# Substitutions in a minibinder against a Heteroscleromorpha SCP domain-containing protein

Target, an SCP domain-containing protein from Heteroscleromorpha: MGCCCCKGSNGPDEFSKDLLAAHNRYRRKHGSPPLKWSAEAAAKAQEWADHLASTGSLQHGNHDGMGQNLAYYSGGTLTASYTAEMWYNEIKDYSFDRPGFSSSTGHFTQLLWASSKEAGFGYTVRGQTTYVVANYLPAGNVQGRFEQNVKPAV

Starting minibinder: QAPPPDVLITLDRDGTLFVVARREGDEYRPVLVYENPDADEVQRRLDRIVERLKRAGLRVAILEN

Here is the predicted structure of the unmutated complex.
Amino acid sequence: MGCCCCKGSNGPDEFSKDLLAAHNRYRRKHGSPPLKWSAEAAAKAQEWADHLASTGSLQHGNHDGMGQNLAYYSGGTLTASYTAEMWYNEIKDYSFDRPGFSSSTGHFTQLLWASSKEAGFGYTVRGQTTYVVANYLPAGNVQGRFEQNVKPAV
Amino acid sequence: QAPPPDVLITLDRDGTLFVVARREGDEYRPVLVYENPDADEVQRRLDRIVERLKRAGLRVAILEN
């Protein structure tokens, strides 16, 4: 007995729906337009999450010019909202008076990046470790464009 | 809901720098910065640190952009 047309969707799973919603809550708080789902970005993100789980290392990849946020956590399964919270909390280190890239704030700025229009997510849990990959289209964190793409909360 | 990590590591976009921060209450205090233009050497050093922390029973999160 096969499931027919209702399974043909490339729509987000529950984790991805929650992660997209969390992004869009933070983005709304900062005046950034909401992200839309990209099945292509998600497929590449899931392939990369599976690869990271198989190697046990964390490195960027399979983003085809998209922006990418990664999270690794060795204490069990991450929720989508906590993943977004970890990325967003870099706001504590970000200076809106001196906009720019930093390794300590780059996840926050990509999460809010106003010109990024679409996202897709993947995650893999292996043992006690969760790997999360987020891909963004167009890529954020473009040098010289932070002021217009990353604004203070409204 | 996952418990907060004991150690938070941020790795830069080029994979040439990471910062290790230890949890203190609700904040993470940097305790180590490592930088090397050879991204493979950075990854090897990071893997060793993470393995050591996990063997010590610490929960580790790594964020990379």

None of these binders has been made or assayed, so every structure and binding effect is a prediction.

## 1. D12→Y, K54→I, L63→T

The variant combining D12→Y, K54→I and L63→T scores far below the starting design, which remains the incumbent. Originally, the binder's loop residue D12 only grazes target S103, its helix residue K54 hydrogen-bonds to target Y72, and L63, on its last strand, packs against target A71, M86, W87 and H107. Isoleucine cannot make lysine's side-chain hydrogen bond, and threonine is small and polar for that largely hydrophobic site. Either could matter, but the variant has no reliable pose to inspect.

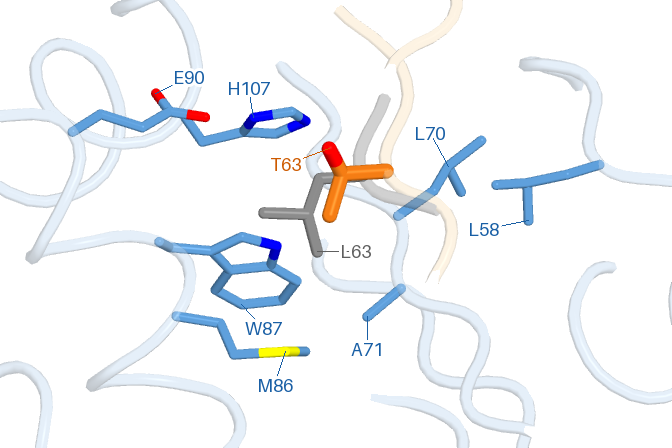
L63→T near target A71, M86, W87 and H107, with the old side chain gray, the new one orange and target residues blue. The close-ups each come from a single predicted structure, whose polar contacts are dashed; the text follows the consensus of the predictions, so the two can differ.

## 2. A2→S, R59→H

Together, A2→S and R59→H are predicted to be deleterious. Both binder positions lie in loops and rest against target Y73, with R59 also touching target G75. Serine adds a hydroxyl, while histidine gives up arginine's reach and most of its charge. The model cannot place this variant with confidence, and the two effects cannot be separated.

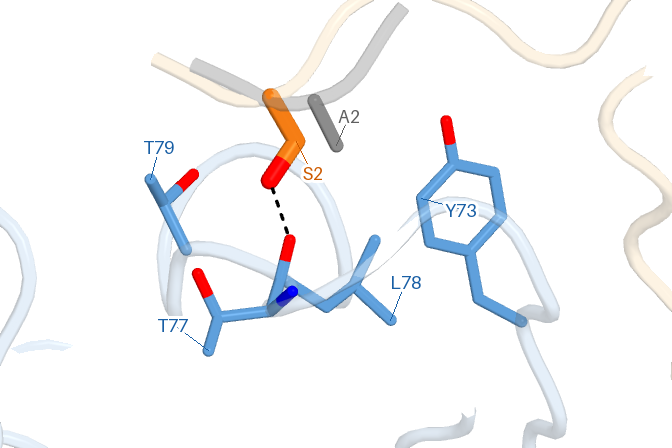
A2→S beside target Y73, T77, L78 and T79.

## 3. D12→F, R13→L, Q43→E

With D12→F, R13→L and Q43→E, the binder ranks worse than the incumbent. Of the original residues, only R13 has a substantial contact, against target F101; D12 and the helix residue Q43 barely reach the target. Leucine may be a poor replacement for arginine beside an aromatic ring, though the uncertain pose leaves the cause open.

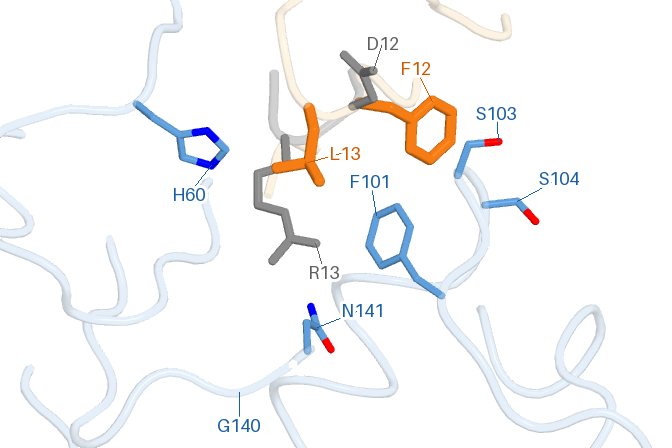
D12→F and R13→L near target F101, S103 and S104.

## 4. P3→M, D47→Q, A61→F

The variant carrying P3→M, D47→Q and A61→F is less likely to bind, by the model. In the incumbent, the backbone of P3 hydrogen-bonds to target Y73, D47 has no lasting contact, and the strand residue A61 brushes target Y72, Y73 and M86. A phenyl ring could crowd the space that alanine occupies, but no dependable pose emerges to confirm this.

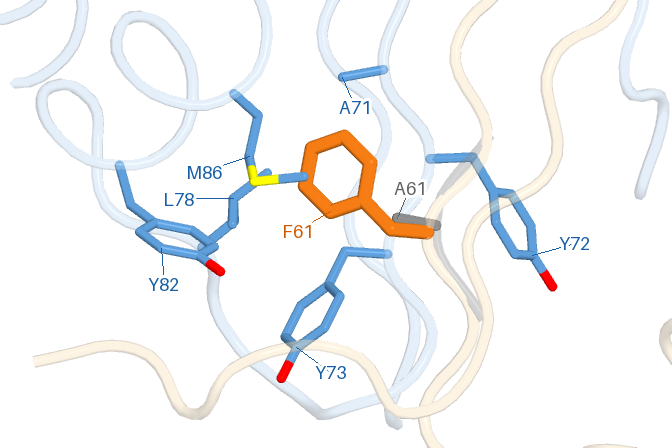
A61→F among target Y72, Y73, Y82 and M86.

## 5. K54→F

K54→F alone is predicted to bind more weakly. On the binder's helix, phenylalanine still packs against target S74, as lysine does, but the hydrogen bond to target Y72 disappears. This suggests that a polar tip able to meet the tyrosine hydroxyl is worth more here than aromatic bulk.

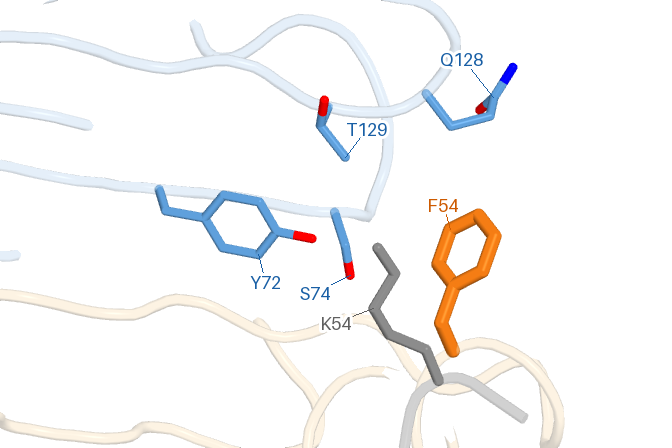
K54→F next to target Y72 and S74.

## 6. P3→E, R59→E

The pair P3→E and R59→E ranks far worse, and the starting design stays. Both original binder residues contact target Y73, P3 through its backbone and R59 by packing. The substitutions bring two negative charges to this area and remove a positive one. That may suit the surface around target Y73 and G75 poorly, although the variant's position on the target is unresolved.

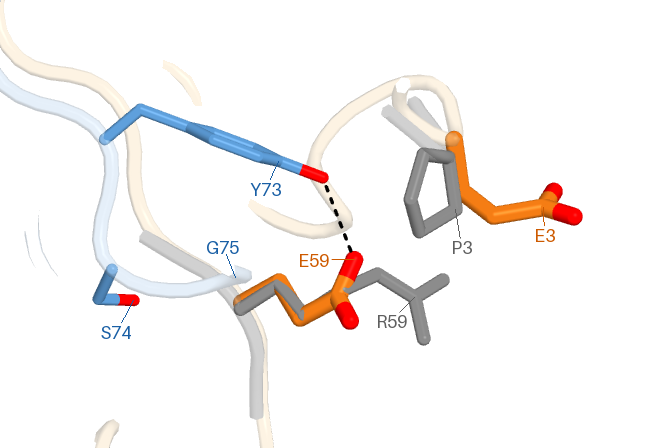
R59→E and P3→E near target Y73, S74 and G75.

## 7. L17→I, A61→K, E64→I

L17→I, A61→K and E64→I are together predicted to be strongly deleterious. Binder L17 and A61 have only glancing contacts, whereas E64 packs against target L58, Q59, H60 and L70 and pairs its backbone with that L70. Lysine might put a charge too near target M86, and the branched isoleucine might fit badly at 64. Without a credible pose, both ideas remain guesses.

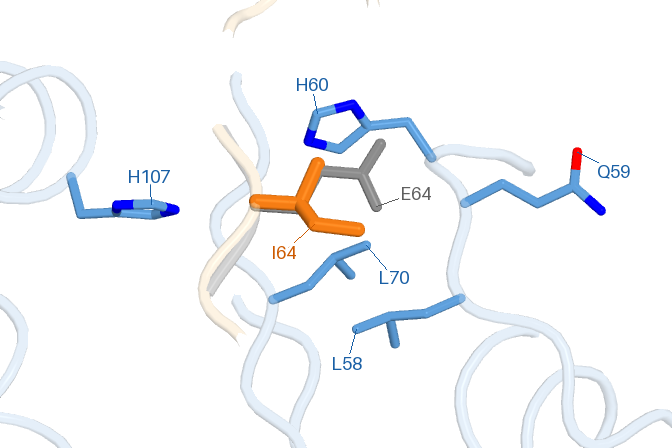
E64→I with target L58, Q59, H60, L70 and H107.

## 8. A2→S, E64→R

The variant with A2→S and E64→R scores above the starting design and becomes the incumbent. Binder S2 keeps alanine's contact with target Y73, adds packing on L78 and Y82, and hydrogen-bonds to the backbone of target T77 and T79. Binder R64 retains glutamate's backbone bonds to target L70 and H107, no longer packs on Q59, and gains a hydrogen bond to the backbone of target L58. Arginine can donate to a carbonyl, which glutamate normally cannot.

Elsewhere, binder A61 settles against target M86, binder N65 bonds to target H60, and binder R59 leaves target Y73. Either substitution could supply the gain. The result also casts suspicion on R59→H in variant 2, which shares A2→S.

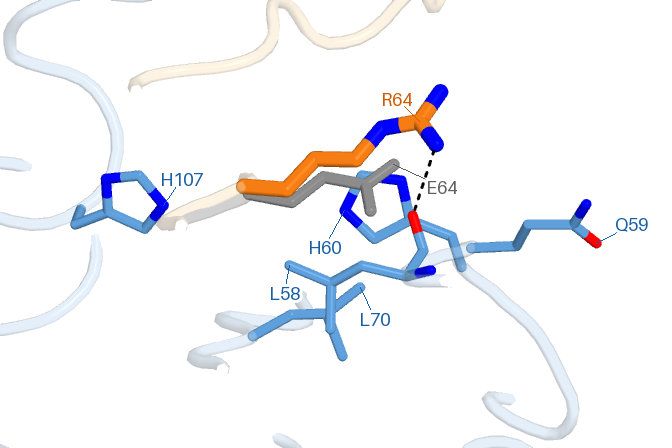
E64→R alongside target L58, Q59, H60, L70 and H107.

## 9. T10→Y, L58→N, R59→L

Adding T10→Y, L58→N and R59→L is predicted to weaken binding. On the binder's first strand, Y10 packs against target E90 and S104, where threonine hardly reaches the target. Binder position 58 only skims target S74 before and after, while L59 loses arginine's packing on target G75. That loss, or a disturbance of the binder's loop, may outweigh the tyrosine's new contacts, though none of the substitutions is isolated.

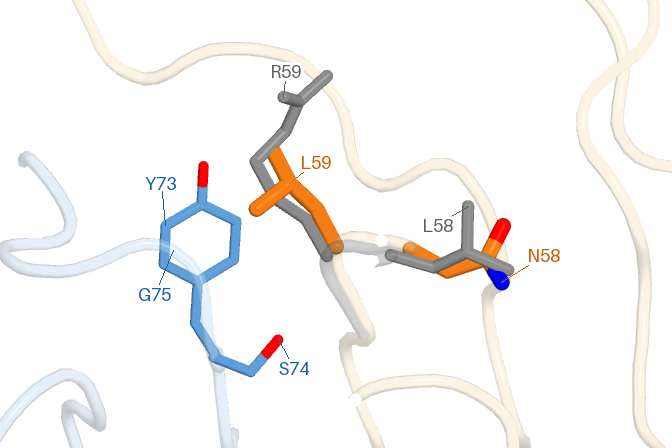
R59→L and L58→N near target Y73, S74 and G75.

## 10. V50→Q, K54→Q, R64→G

The combination of V50→Q, K54→Q and R64→G scores below the incumbent. On the binder's helix, Q54 preserves lysine's contacts, and Q50 adds packing and a hydrogen bond to target Y72. G64 keeps its backbone bonds but loses arginine's packing on target L58, H60 and L70 and its bond to the L58 backbone. Binder N65 also loses its bond to the backbone of target Q68. A bare, more flexible position 64 is the likeliest cost.

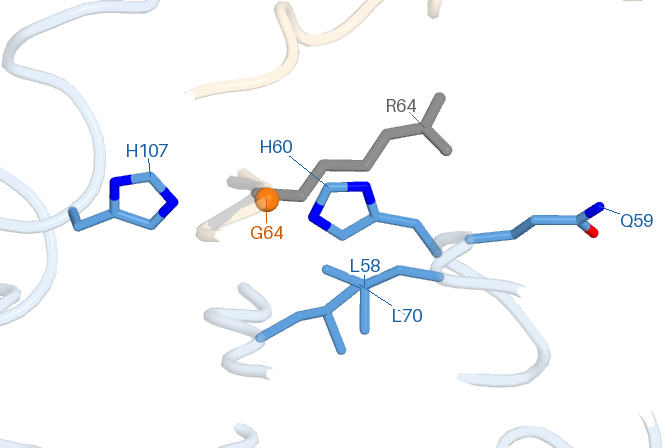
R64→G beside target L58, H60, L70 and H107.

## 11. E27→R

E27→R is predicted to be neutral and is not carried forward. Neither side chain at this position on the binder's third strand makes a persistent target contact, which probably explains why reversing the charge matters so little.

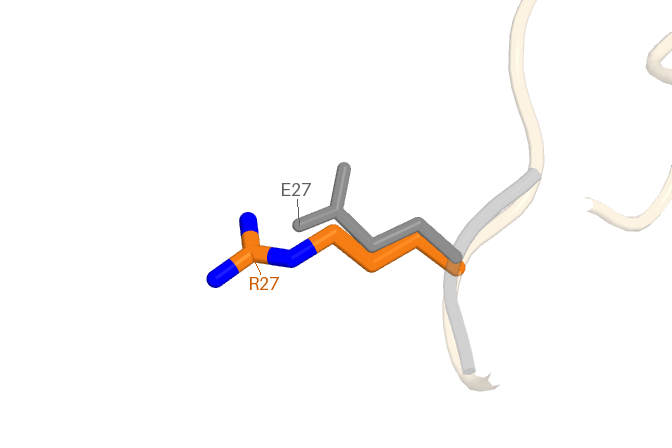
E27→R, with no target residue near enough to draw.

## 12. Y28→M, L63→H

With Y28→M and L63→H, the binder is far less likely to bind, by the model. Its original Y28 only grazes target Y82, whereas L63 sits against target A71, M86, W87 and H107. No trustworthy pose is found. A rigid, polar imidazole plausibly suits that site poorly, although losing the strand residue Y28 could also affect the binder's fold.

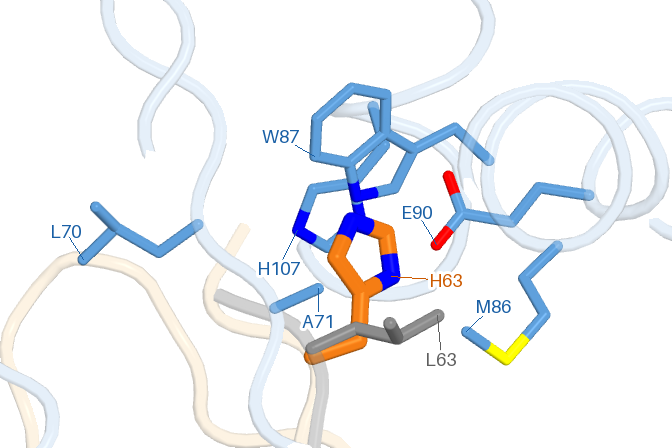
L63→H near target A71, M86, W87 and H107, with the variant laid onto the earlier design's pose.

## 13. L63→I

On its own, L63→I ranks worse than the incumbent. Isoleucine packs against the same target residues, A71, M86, W87 and H107, and binder R59 even regains target Y73, so the contacts do not explain the decline. Shape may: isoleucine branches closer to the backbone and could fill the site less snugly than leucine.

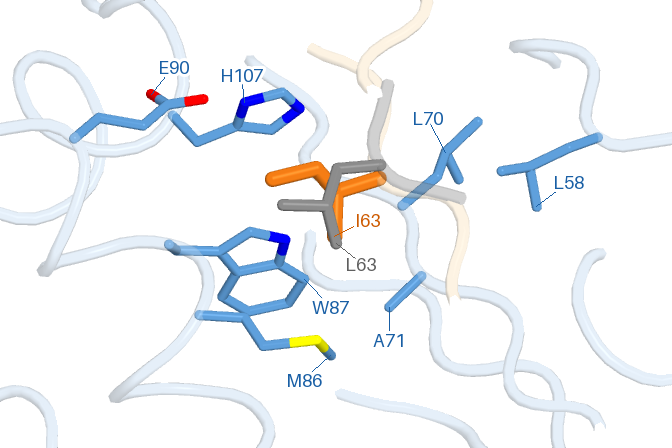
L63→I amid target A71, M86, W87 and H107.

## 14. T10→H

T10→H is predicted to bind more tightly, giving a new incumbent. Threonine only brushes target S103 and S104, whereas histidine packs on S104 and hydrogen-bonds to E90 on a target helix. Here a single substitution earns the credit, probably by offering a donor at a suitable distance from the carboxylate. The tyrosine in variant 9 also reaches target E90 but forms no such bond.

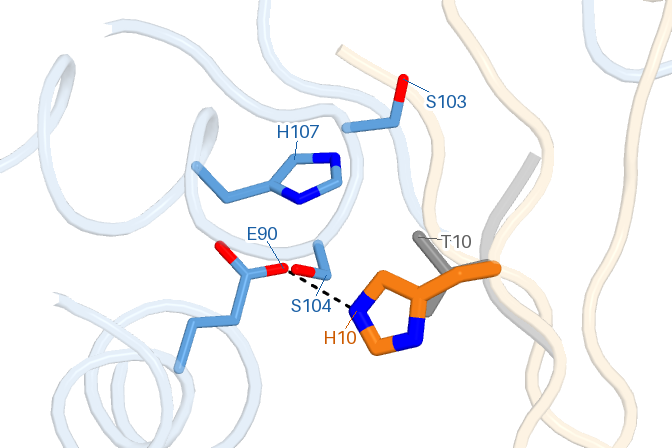
T10→H with target E90, S103, S104 and H107.

## 15. I62→Y, L63→H

Substituting I62→Y and L63→H leaves the variant far below the incumbent in score. Binder I62 packs on target L58 and Y72 and pairs its backbone with Y72, while L63 now packs on target A71, M86 and W87. Larger, more polar rings at both positions may disrupt the strand pairing, though the pose is too uncertain to tell. L63→H is shared with variant 12, so tyrosine's own effect is unknown.

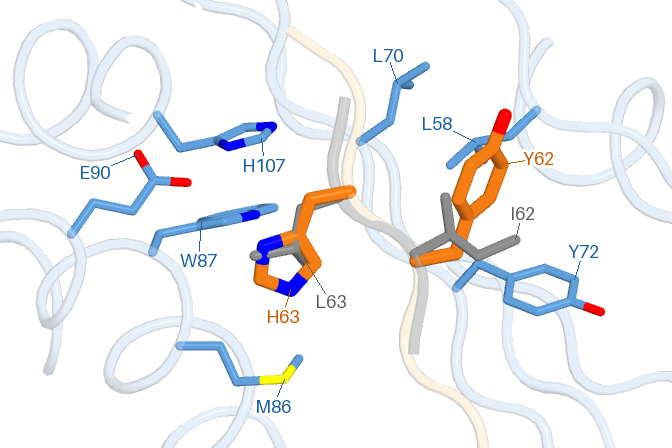
L63→H and I62→Y near target L58, Y72, M86 and W87.

## 16. P3→K

P3→K scores about level with the incumbent and is not adopted. The hydrogen bond to target Y73 survives, as it comes from the binder's backbone. Neighboring S2 loses its packing on target Y73 and its bond to the backbone of target T77 at no evident cost, suggesting some freedom at the binder's N-terminus.

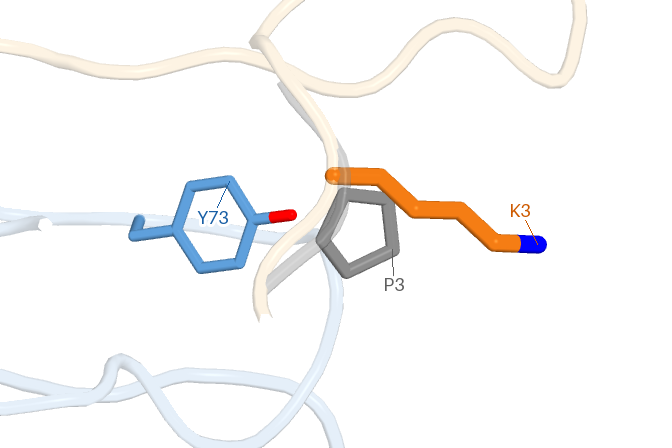
P3→K beside target Y73.

## 17. P3→K, D6→H, D12→S

P3→K, D6→H and D12→S are together predicted to be beneficial, and all three enter the incumbent. Binder K3 keeps the backbone bond to target Y73, position 6 has no stable contact with either side chain, and S12 grazes target S103 as aspartate does. Binder S2 loses the same contacts as in variant 16, and binder N65 loses its bond to target H60.

These contacts do not account for the gain. Since P3→K alone is neutral, replacing one or both loop aspartates probably matters, perhaps through local charge or loop conformation.

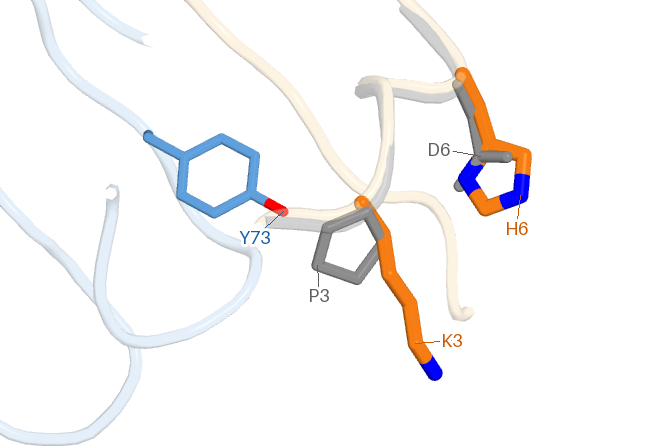
P3→K and D6→H, shown with target Y73.

## 18. K54→P, L63→I, R64→Q

The variant with K54→P, L63→I and R64→Q is predicted to bind far more weakly. Proline loses the hydrogen bond to target Y72 and may distort the binder's helix. I63 touches target H107 but loses M86, and Q64 gives up both packing and hydrogen bonding with target L58. Binder R13 also shifts from target F101 to H60. L63→I is unfavorable alone in variant 13, and the other losses plausibly compound it.

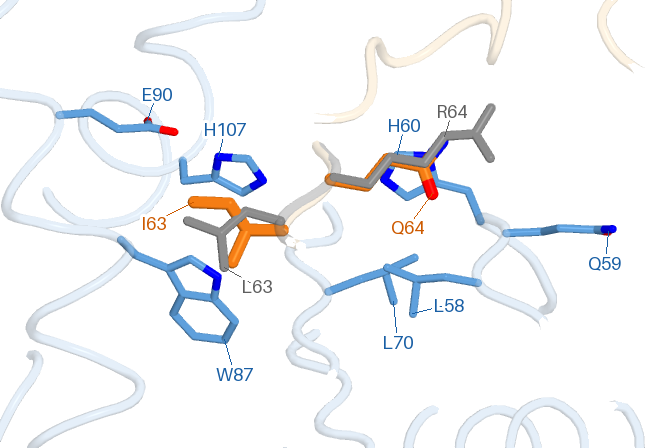
R64→Q and L63→I near target L58, H60, L70, W87 and H107.

## 19. E35→R

E35→R ranks about the same, so the incumbent stands. This position on the binder's third strand has no sustained target contact before or after, although binder S2 recovers its bond to the backbone of target T77. As with E27→R, added positive charge outside the interface appears to achieve little.

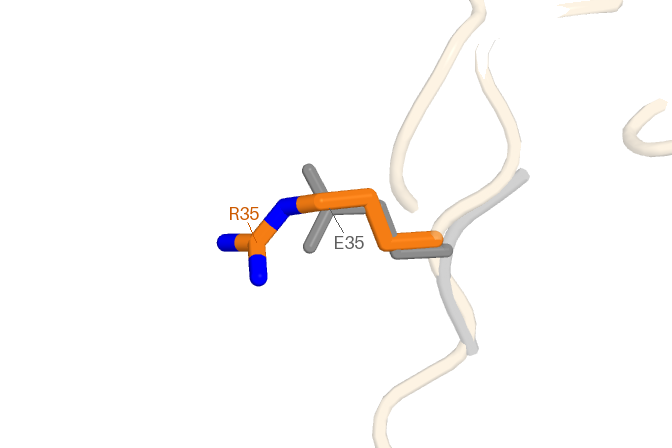
E35→R, with no target residue within drawing range.

## The resulting design

The best design overall is variant 17, which carries A2→S, P3→K, D6→H, T10→H, D12→S and E64→R. It ranks far better than the start, and its interface is predicted with confidence.

Final sequence: QSKPPHVLIHLSRDGTLFVVARREGDEYRPVLVYENPDADEVQRRLDRIVERLKRAGLRVAILRN

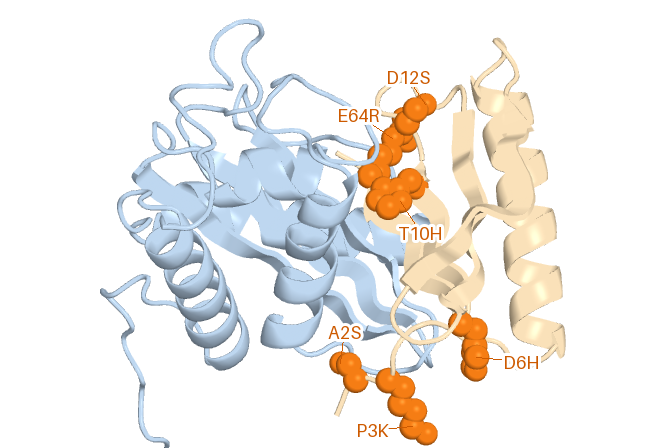
The whole final complex, with the target pale blue, the binder pale orange and side chains that differ from the start shown as orange spheres.

## What the predictions favor against this target

The predictions favor a binder strand that pairs with the target's strand edge, with backbone bonds from binder V60, I62 and R64 to target S74, Y72 and L70. Along it, position 63 prefers leucine against target A71, M86 and W87, where even isoleucine scores lower. The best design keeps a small A61 against target M86 and a hydrophobic I62 against target L58 and Y72. Arginine appears to suit 64, lying along target L58, H60 and L70 and bonding to the L58 backbone. The binder's terminal N65, never varied, hydrogen-bonds to target Q68, N69, G106, H107 and N141.

Around that strand, the model favors histidine at binder position 10 to meet target E90, and a hydrogen-bonding side chain such as lysine at 54 for target Y72. Binder S2 bonds to target T79, P5 packs on target Y73 and Y82, R13 on target F101, and R59 on target G75. Replacing the binder's aspartates at 6 and 12 with histidine and serine accompanies a gain, for uncertain reasons.

The clearest substitutions to avoid are isoleucine at 63 and phenylalanine at 54. Polar residues at 63, bulky ones at 61 or 62, and replacements of R13, R59 or R64 also fare poorly, though only in combinations that leave their individual costs unknown. Charge reversals at binder positions 27 and 35 offer no predicted benefit.